The target was a putative non-specific serine/threonine protein kinase from Medicago truncatula, possibly a single domain of that protein. Its binding site spanned several strands and adjoining loops, with a hydrophobic patch beside a surface of tyrosines and charged residues.

Target sequence: MFDSPTHDLRGTVSPNLGNLSFLVILDLKNNSFGGQLPTELCSLCRLKVLDFSYNEFVGGIPNALGDLSQLQYLYLGANNFSGFLPQSIGNLRRLKVLKIGNNKLSRLIPQTISNMSSLEYLGLPFNYFSGGK

Starting minibinder, 75 residues: MSPREEIRELLEEIMGKYGEEAREKAERMIELLEEGTWEAFEEMVDVFVELAKLISEEEDSRLTHLMAELQFELQ

The two are predicted to dock like this:
Amino acid sequence: MFDSPTHDLRGTVSPNLGNLSFLVILDLKNNSFGGQLPTELCSLCRLKVLDFSYNEFVGGIPNALGDLSQLQYLYLGANNFSGFLPQSIGNLRRLKVLKIGNNKLSRLIPQTISNMSSLEYLGLPFNYFSGGK
Amino acid sequence: MSPREEIRELLEEIMGKYGEEAREKAERMIELLEEGTWEAFEEMVDVFVELAKLISEEEDSRLTHLMAELQFELQ
């Protein structure tokens, strides 16, 4: 049986998503998106909640993600993100929840996380970070 | 059922399941939901992030989805 196209969100996320400047919540959880995060989403300056978890995203987490100064809740878990958690994550002064477990992130967790005074929950398990599981 | 009605029902269930802080946050969200303005929605998201830390992951995920749907209705 063919699934409905409106619920089969495959392929890549369109750069045009960055044109929806009103977005406060962006929830793409539990779809089949692949490819890299479009850097255009980092222009959504009103975003408070971003959930891309449970997809097939690859590549790195862009440095420009640190420009989302209103972000309070960031879920990127259960994907295939690789590379490093960028030092710019520490620019997210309002971030309260960071969940990026079950990815392929590596190297050291950035020291700039210690500057995130609003952070109340940090979920990193099941990655390849140095000095941890 | 509309996203607004579903959010209200879920918040009312949450009010009965957890401690006083969660009840207060859920009540505030219901007040903002009833206001129905974009500005109220933005404030409701702030309160939601505080509530999300106090509830189950399933409830958090469900509310996130419903609020994202409501966002497009209010736009």

All structures and binding effects described here were computed rather than measured.

The binder engaged the site through helices 3 and 4. Its Trp38, Val45, Met67 and Phe72 covered the hydrophobic patch, target Phe22 to Ile25, where binder Gln71 also hydrogen-bonded to the backbone. Binder Asp46, Glu50 and Lys53 formed salt bridges with target Lys48, Lys96 and Glu120, respectively. Each mutant was built from the current lead, initially this design.

The F41H+F72M mutant was predicted to bind far less avidly than the current lead. Binder Phe41 had grazed target Val24 and Ile25, whereas histidine made no lasting contact. Met72 kept target Phe22 but lost Leu23, and binder Glu42 gained a salt bridge to target Arg46. A polar histidine may have suited the hydrophobic surroundings poorly, but the two effects could not be separated.

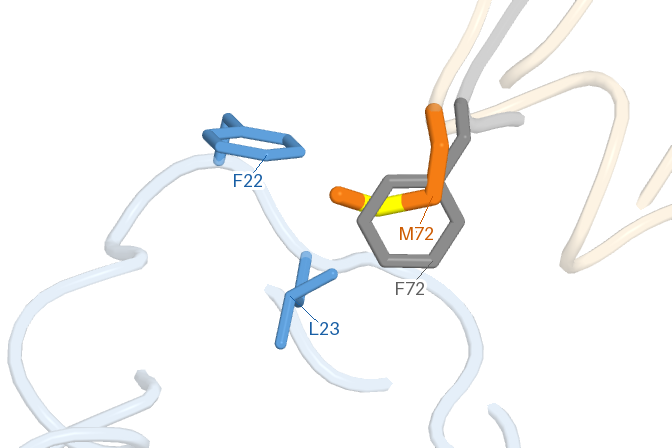
F72M beside target Phe22 and Leu23, with the old side chain gray, the new one orange and target residues blue. In every panel, a dashed line is a polar contact in that particular model; the text goes by what most predictions agree on, which may be fewer bonds.

With A68G+Q75D present, the binder's hold was expected to loosen. Gly68 lost alanine's light contact with target Asp27, and binder positions 71 and 75 both lost target Phe22. Glycine tends to destabilize helices and aspartate is a poor partner for an aromatic face, so either could have contributed.

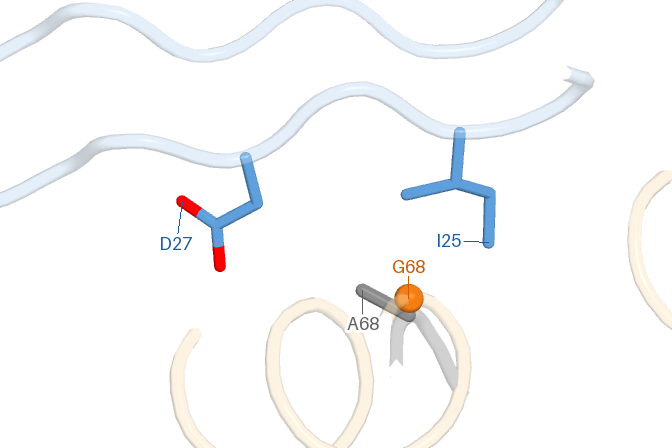
A68G near target Ile25 and Asp27.

Computed affinity following M15K+W38F turned out about unchanged, and the starting design remained the lead. Binder position 15 made no steady target contact, while Phe38 lay against target Phe22 and Val24 as tryptophan had. The smaller ring apparently sufficed, although binder Val49 lost target Lys96 and binder Gln71 lost target Phe22.

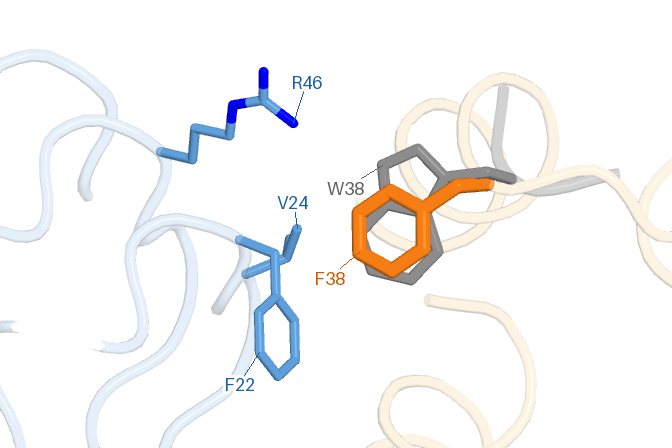
W38F with target Phe22, Val24 and Arg46.

Once D60E+F72M was introduced, the modelled interaction strengthened, and this mutant became the current lead. Binder Asp60 had hydrogen-bonded to target Tyr73. Glutamate, one methylene longer, kept that bond, rested against the tyrosine and reached target Lys99 to form a salt bridge. Met72 again gave up target Leu23, and binder Gln71 lost target Phe22. The added reach at position 60 was the more plausible source of the gain, though it was not tested alone.

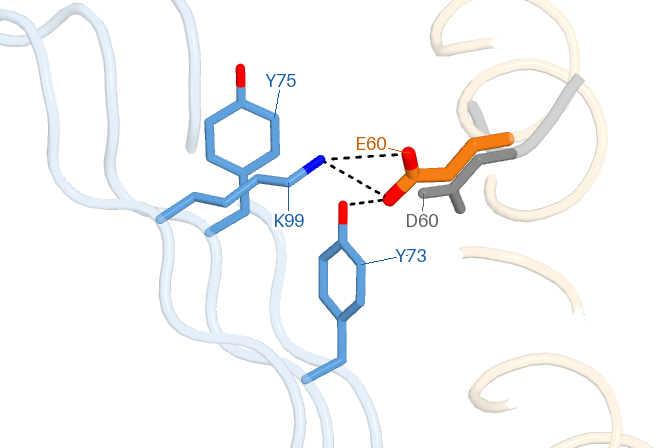
D60E with target Tyr73, Tyr75 and Lys99.

The V45I+S61K mutant was predicted to bind far less avidly than the current lead, and no reliable bound arrangement emerged. Binder Val45 had nestled among target Val24, Ile25 and Lys48, and Ser61 had touched target Lys29. Isoleucine may have fitted the first site poorly, or the new lysine may have repelled its like-charged neighbour.

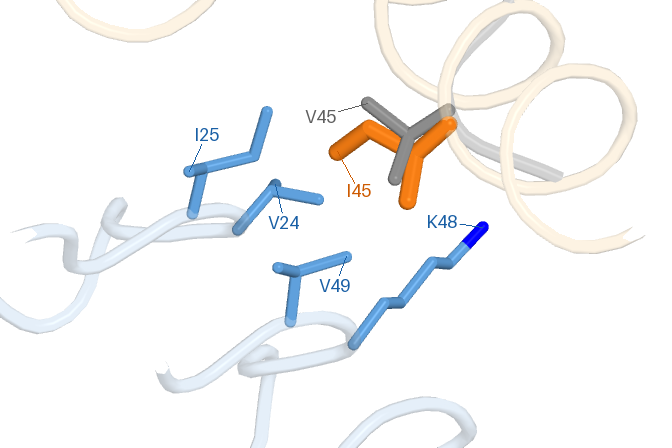
V45I laid onto the earlier design's pose, with target Val24, Ile25, Lys48 and Val49.

With E42D+D46L in place, the binder's hold was expected to loosen greatly, and the complex could not be modelled with confidence. In the lead, Glu42 had paired with target Arg46 and made a backbone hydrogen bond with target Lys48, while Asp46 engaged target Lys48 and Gln72. Leucine could supply neither the salt bridge nor the hydrogen bond of binder Asp46, a possible reason for the decline.

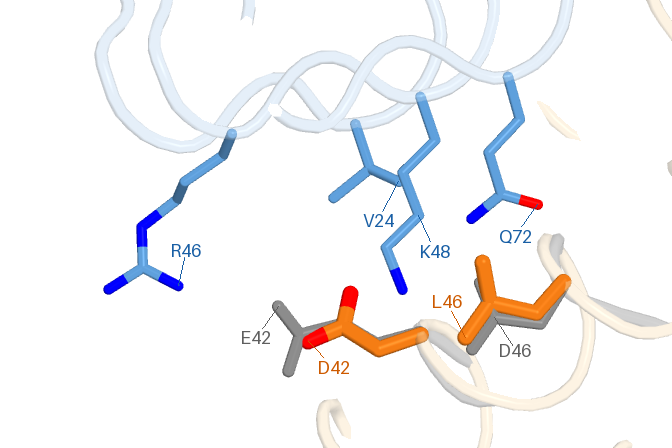
E42D+D46L laid onto the earlier design's pose, with target Val24, Arg46, Lys48 and Gln72.

Predicted affinity following D46Q+E60M was much lower. Binder Gln46 still hydrogen-bonded to target Gln72 but no longer met Lys48, and Met60 lost target Tyr73 and Lys99. A backbone hydrogen bond between binder His65 and target Asp27 also disappeared. Removing the charged partners of both lysines together probably carried much of the cost.

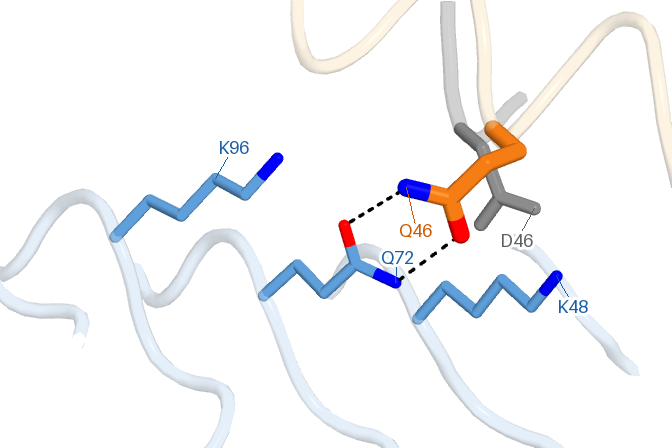
D46Q with target Lys48, Gln72 and Lys96.

Once E50D+Q75A was introduced, the computed interaction strengthened, and both substitutions joined the current lead. Binder Asp50 kept the salt bridge to target Lys96 without glutamate's packing, and remained near the like-charged target Glu120. Ala75 still touched target Phe22. Elsewhere, binder Val49 gained contact with target Tyr73, and binder Glu57 a hydrogen bond to target Tyr75. The shorter side chains may have let the helices settle better, since their own contacts did not explain the gain.

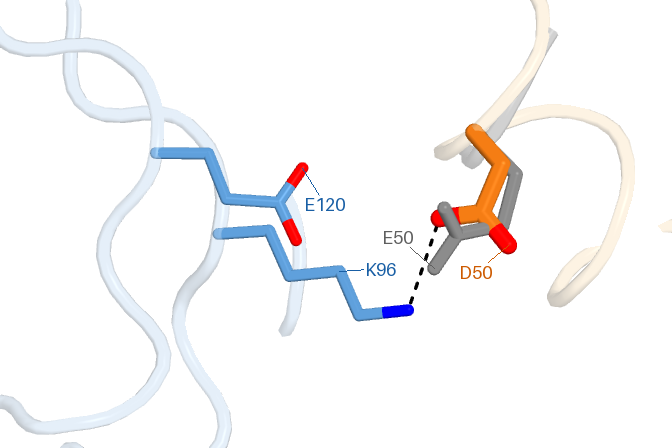
E50D with target Lys96 and Glu120.

The E42L+E60R mutant was predicted to bind about as well as the current lead and was not adopted. Binder Leu42 kept the backbone hydrogen bond with target Lys48 and added contact with Val24. Arg60 still engaged target Tyr73 and, though close to target Lys29, found a new salt bridge partner in target Asp51. Binder Glu57 exchanged target Tyr75 for Lys29 and Lys99, while binder Trp38 and Asp46 lost some packing. This region's mixed charges apparently accommodated the reversal through new pairings.

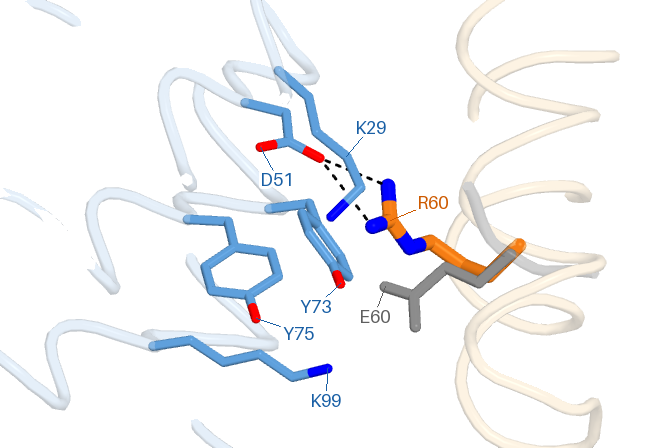
E60R with target Lys29, Asp51, Tyr73, Tyr75 and Lys99.

With K53Q+A75E present, the binder's grip was expected to stay much the same, so the lead stood. Binder Gln53 remained against target Val97 and replaced the salt bridge to target Glu120 with a hydrogen bond. Glu75 still touched target Phe22. A positive charge at position 53 thus seemed dispensable.

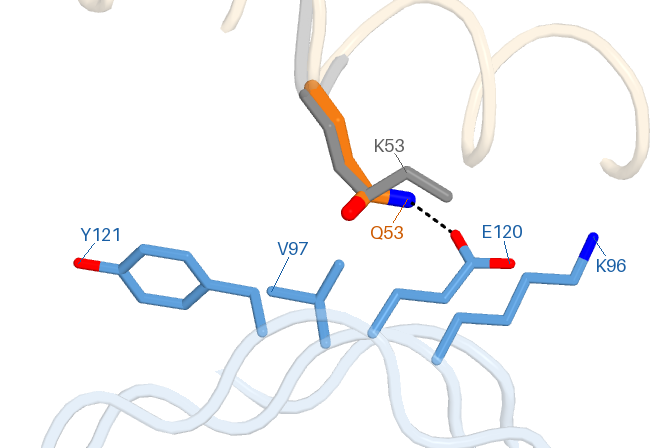
K53Q with target Lys96, Val97, Glu120 and Tyr121.

Computed affinity following E42K+V49A fell sharply, with no dependable placement of the binder. Its Val49 had rested against target Gln72, Tyr73 and Lys96, a space alanine would fill less completely. Lys42 would also bring positive charge near target Arg46 and Lys48. Either effect might have been responsible.

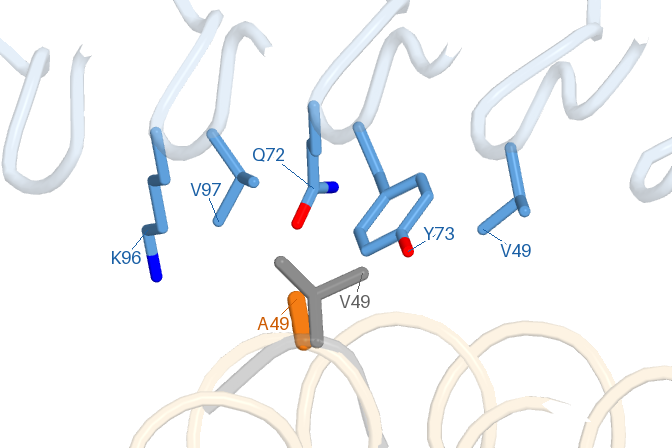
V49A laid onto the earlier design's pose, with target Gln72, Tyr73 and Lys96.

Once E57D+A68L was introduced, the modelled interaction weakened greatly. The shorter binder Asp57 lost the hydrogen bond to target Tyr75 and only brushed Lys99. Leu68 pressed against target Ile25 and Asp27, which alanine had merely skimmed. More contact need not be favourable: leucine may have crowded the interface or shielded the target's carboxylate from water.

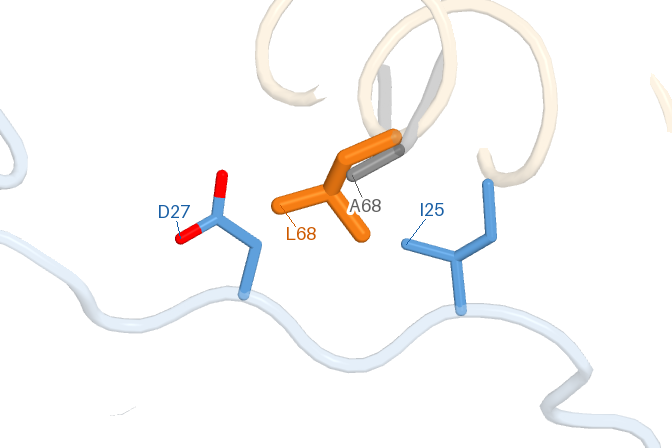
A68L with target Ile25 and Asp27.

The K53I+T64I mutant was predicted to bind more avidly than the current lead, and replaced it. Binder Thr64 had contacted only target Asp27, whereas isoleucine also reached target Val49 and Tyr73. Ile53 stayed against target Glu120 but lost the salt bridge and the contact with target Val97. Broader nonpolar packing at position 64 plausibly outweighed those losses, although the gain could be assigned only to the pair.

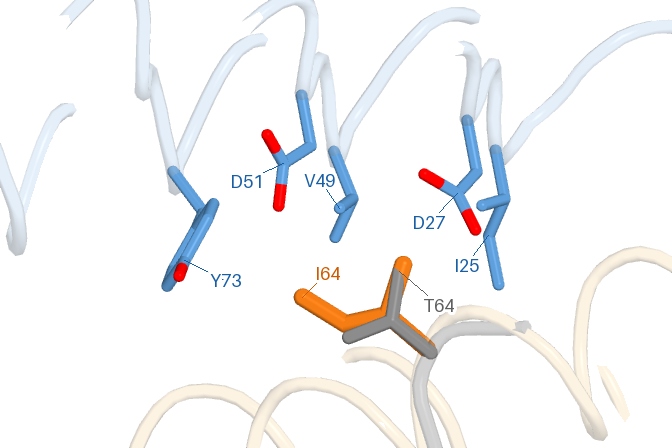
T64I with target Ile25, Asp27, Val49, Asp51 and Tyr73.

With W38N+V45E in place, the binder's hold was expected to loosen severely, and no trustworthy complex was obtained. Binder Trp38 and Val45 had together covered target Phe22, Val24 and Ile25. Polar replacements would pay to shed water there with little in return, a likely explanation.

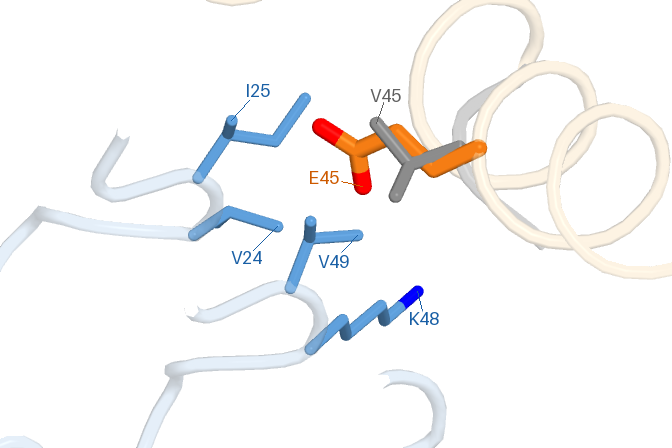
V45E with target Val24, Ile25, Lys48 and Val49.

Predicted affinity following V45F+A68M turned out far lower. Binder Phe45 kept valine's partners and added target Val49, while Met68 lay against target Leu26 and Asp27. Binder Ile64 shifted from target Val49 to Ile25, and binder Asp46 and Met67 lost packing against target Lys48 and Ile25, respectively. The added bulk appeared to disturb the fit of neighbouring side chains.

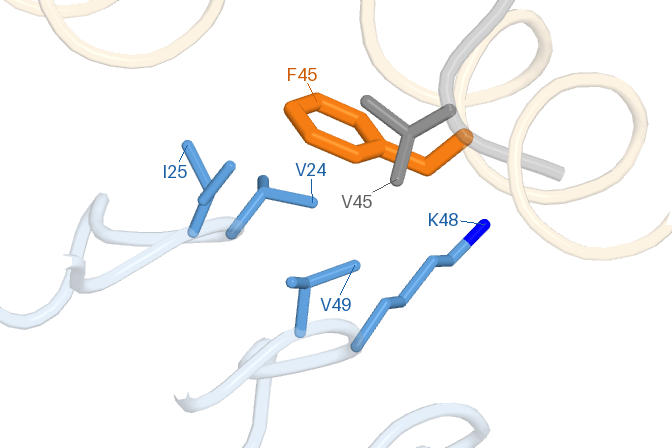
V45F with target Val24, Ile25, Lys48 and Val49.

Once V49I+E60M was introduced, the computed interaction weakened. Binder Ile49 had the same partners as valine. Met60 touched target Tyr73 but formed neither the hydrogen bond to it nor the salt bridge to target Lys99. New salt bridges from binder Glu42 and Glu57 to target Arg46 and Lys99 apparently did not compensate. Together with the arginine result, this suggested that position 60 benefited from a long, charged side chain.

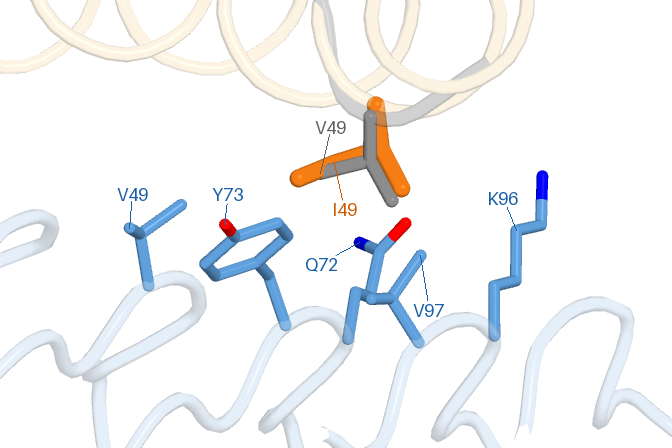
V49I with target Gln72, Tyr73 and Lys96.

The R4A+M72F mutant was predicted to bind about as well as the current lead and was not carried forward. Binder position 4 had no lasting target contact. Restoring Phe72 recovered target Leu23, and binder Gln71 regained target Phe22, yet these contacts seemed to add little.

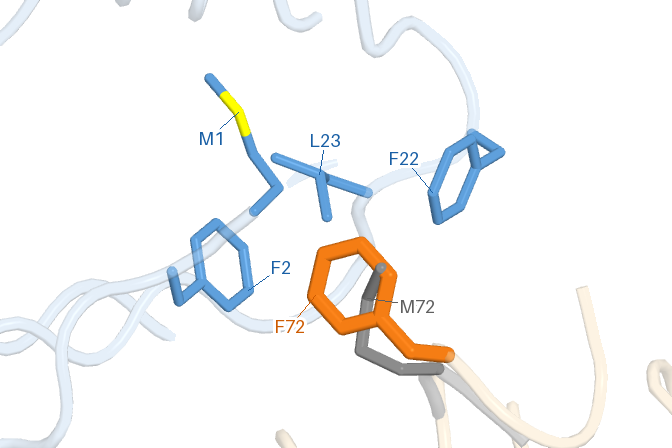
M72F with target Met1, Phe2, Phe22 and Leu23.

With E42F+Q71E present, the binder's hold was expected to loosen. Binder Phe42 added packing against target Val24, Arg46 and Lys48, and Glu71 retained glutamine's contacts, so the contacts alone did not explain the decline. One possibility was the cost of burying a charge against the backbone of target Val24 and Ile25.

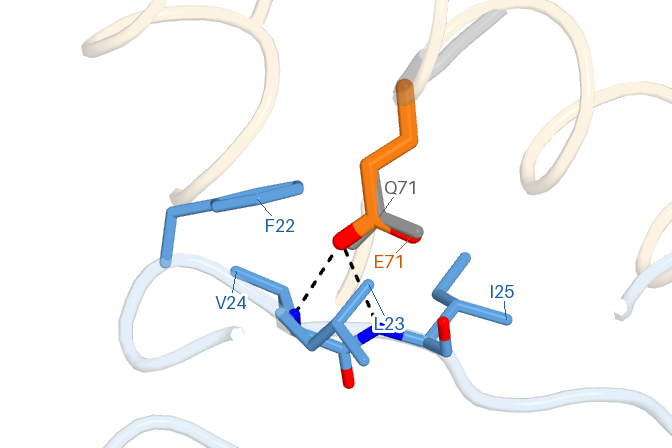
Q71E with target Phe22, Leu23, Val24 and Ile25.

Computed affinity following E42L+V49K was far lower, and the binder had no well-defined position on the target. Because Leu42 had been tolerated in another combination, suspicion fell on Lys49, which put a long, positive side chain where valine had fitted against target Gln72, Tyr73 and Lys96.

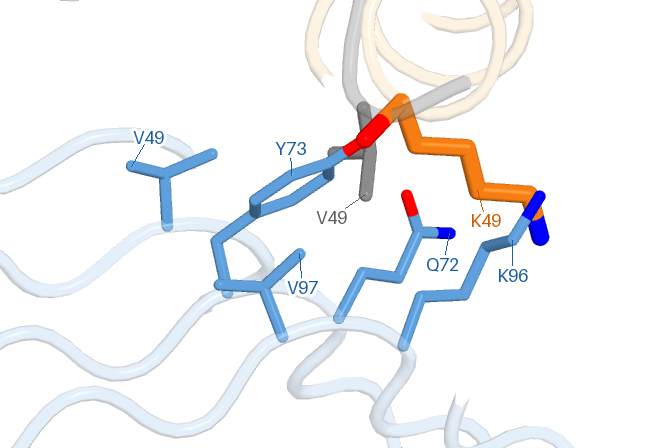
V49K with target Gln72, Tyr73 and Lys96.

The best design overall therefore carried E50D+K53I+D60E+T64I+F72M+Q75A. It was predicted to bind far better than the starting design, with a confidently modelled interface.

Final sequence: MSPREEIRELLEEIMGKYGEEAREKAERMIELLEEGTWEAFEEMVDVFVDLAILISEEEESRLIHLMAELQMELA

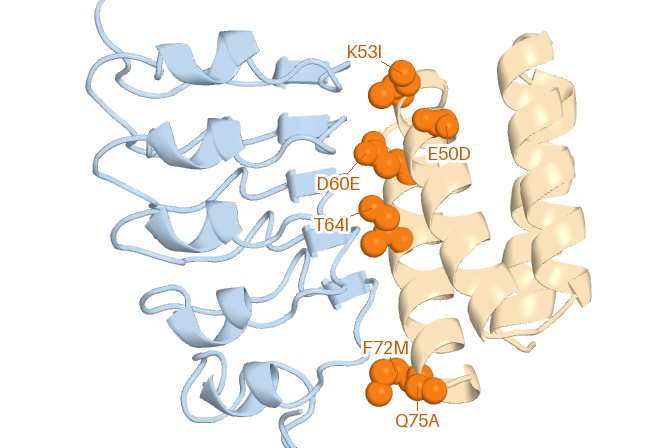
The whole final complex, with the target pale blue, the binder pale orange and side chains that differ from the start as orange spheres.

Although paired substitutions left individual roles a matter of inference, the predictions favoured a closely fitted nonpolar centre on the binder: valines at 45 and 49, isoleucine at 64 and a small alanine at 68. Over the target's hydrophobic patch they favoured an aromatic residue at 38, Phe41 and a neutral Gln71 for backbone hydrogen bonding, with methionine or phenylalanine at 72. On the polar surface they favoured binder Asp46 opposite target Lys48, binder Glu57 within reach of target Tyr75 or the nearby lysines, and a long, charged residue at 60 that could engage target Tyr73 and form a salt bridge. Binder Asp50 sufficed to pair with target Lys96, and positions 53 and 75 accepted several side chains. The predictions disfavoured mutants with extra bulk at 45 or 68, glycine at 68, alanine at 49, charge at 45, 49 or 71, or loss of charge at 46 or 60.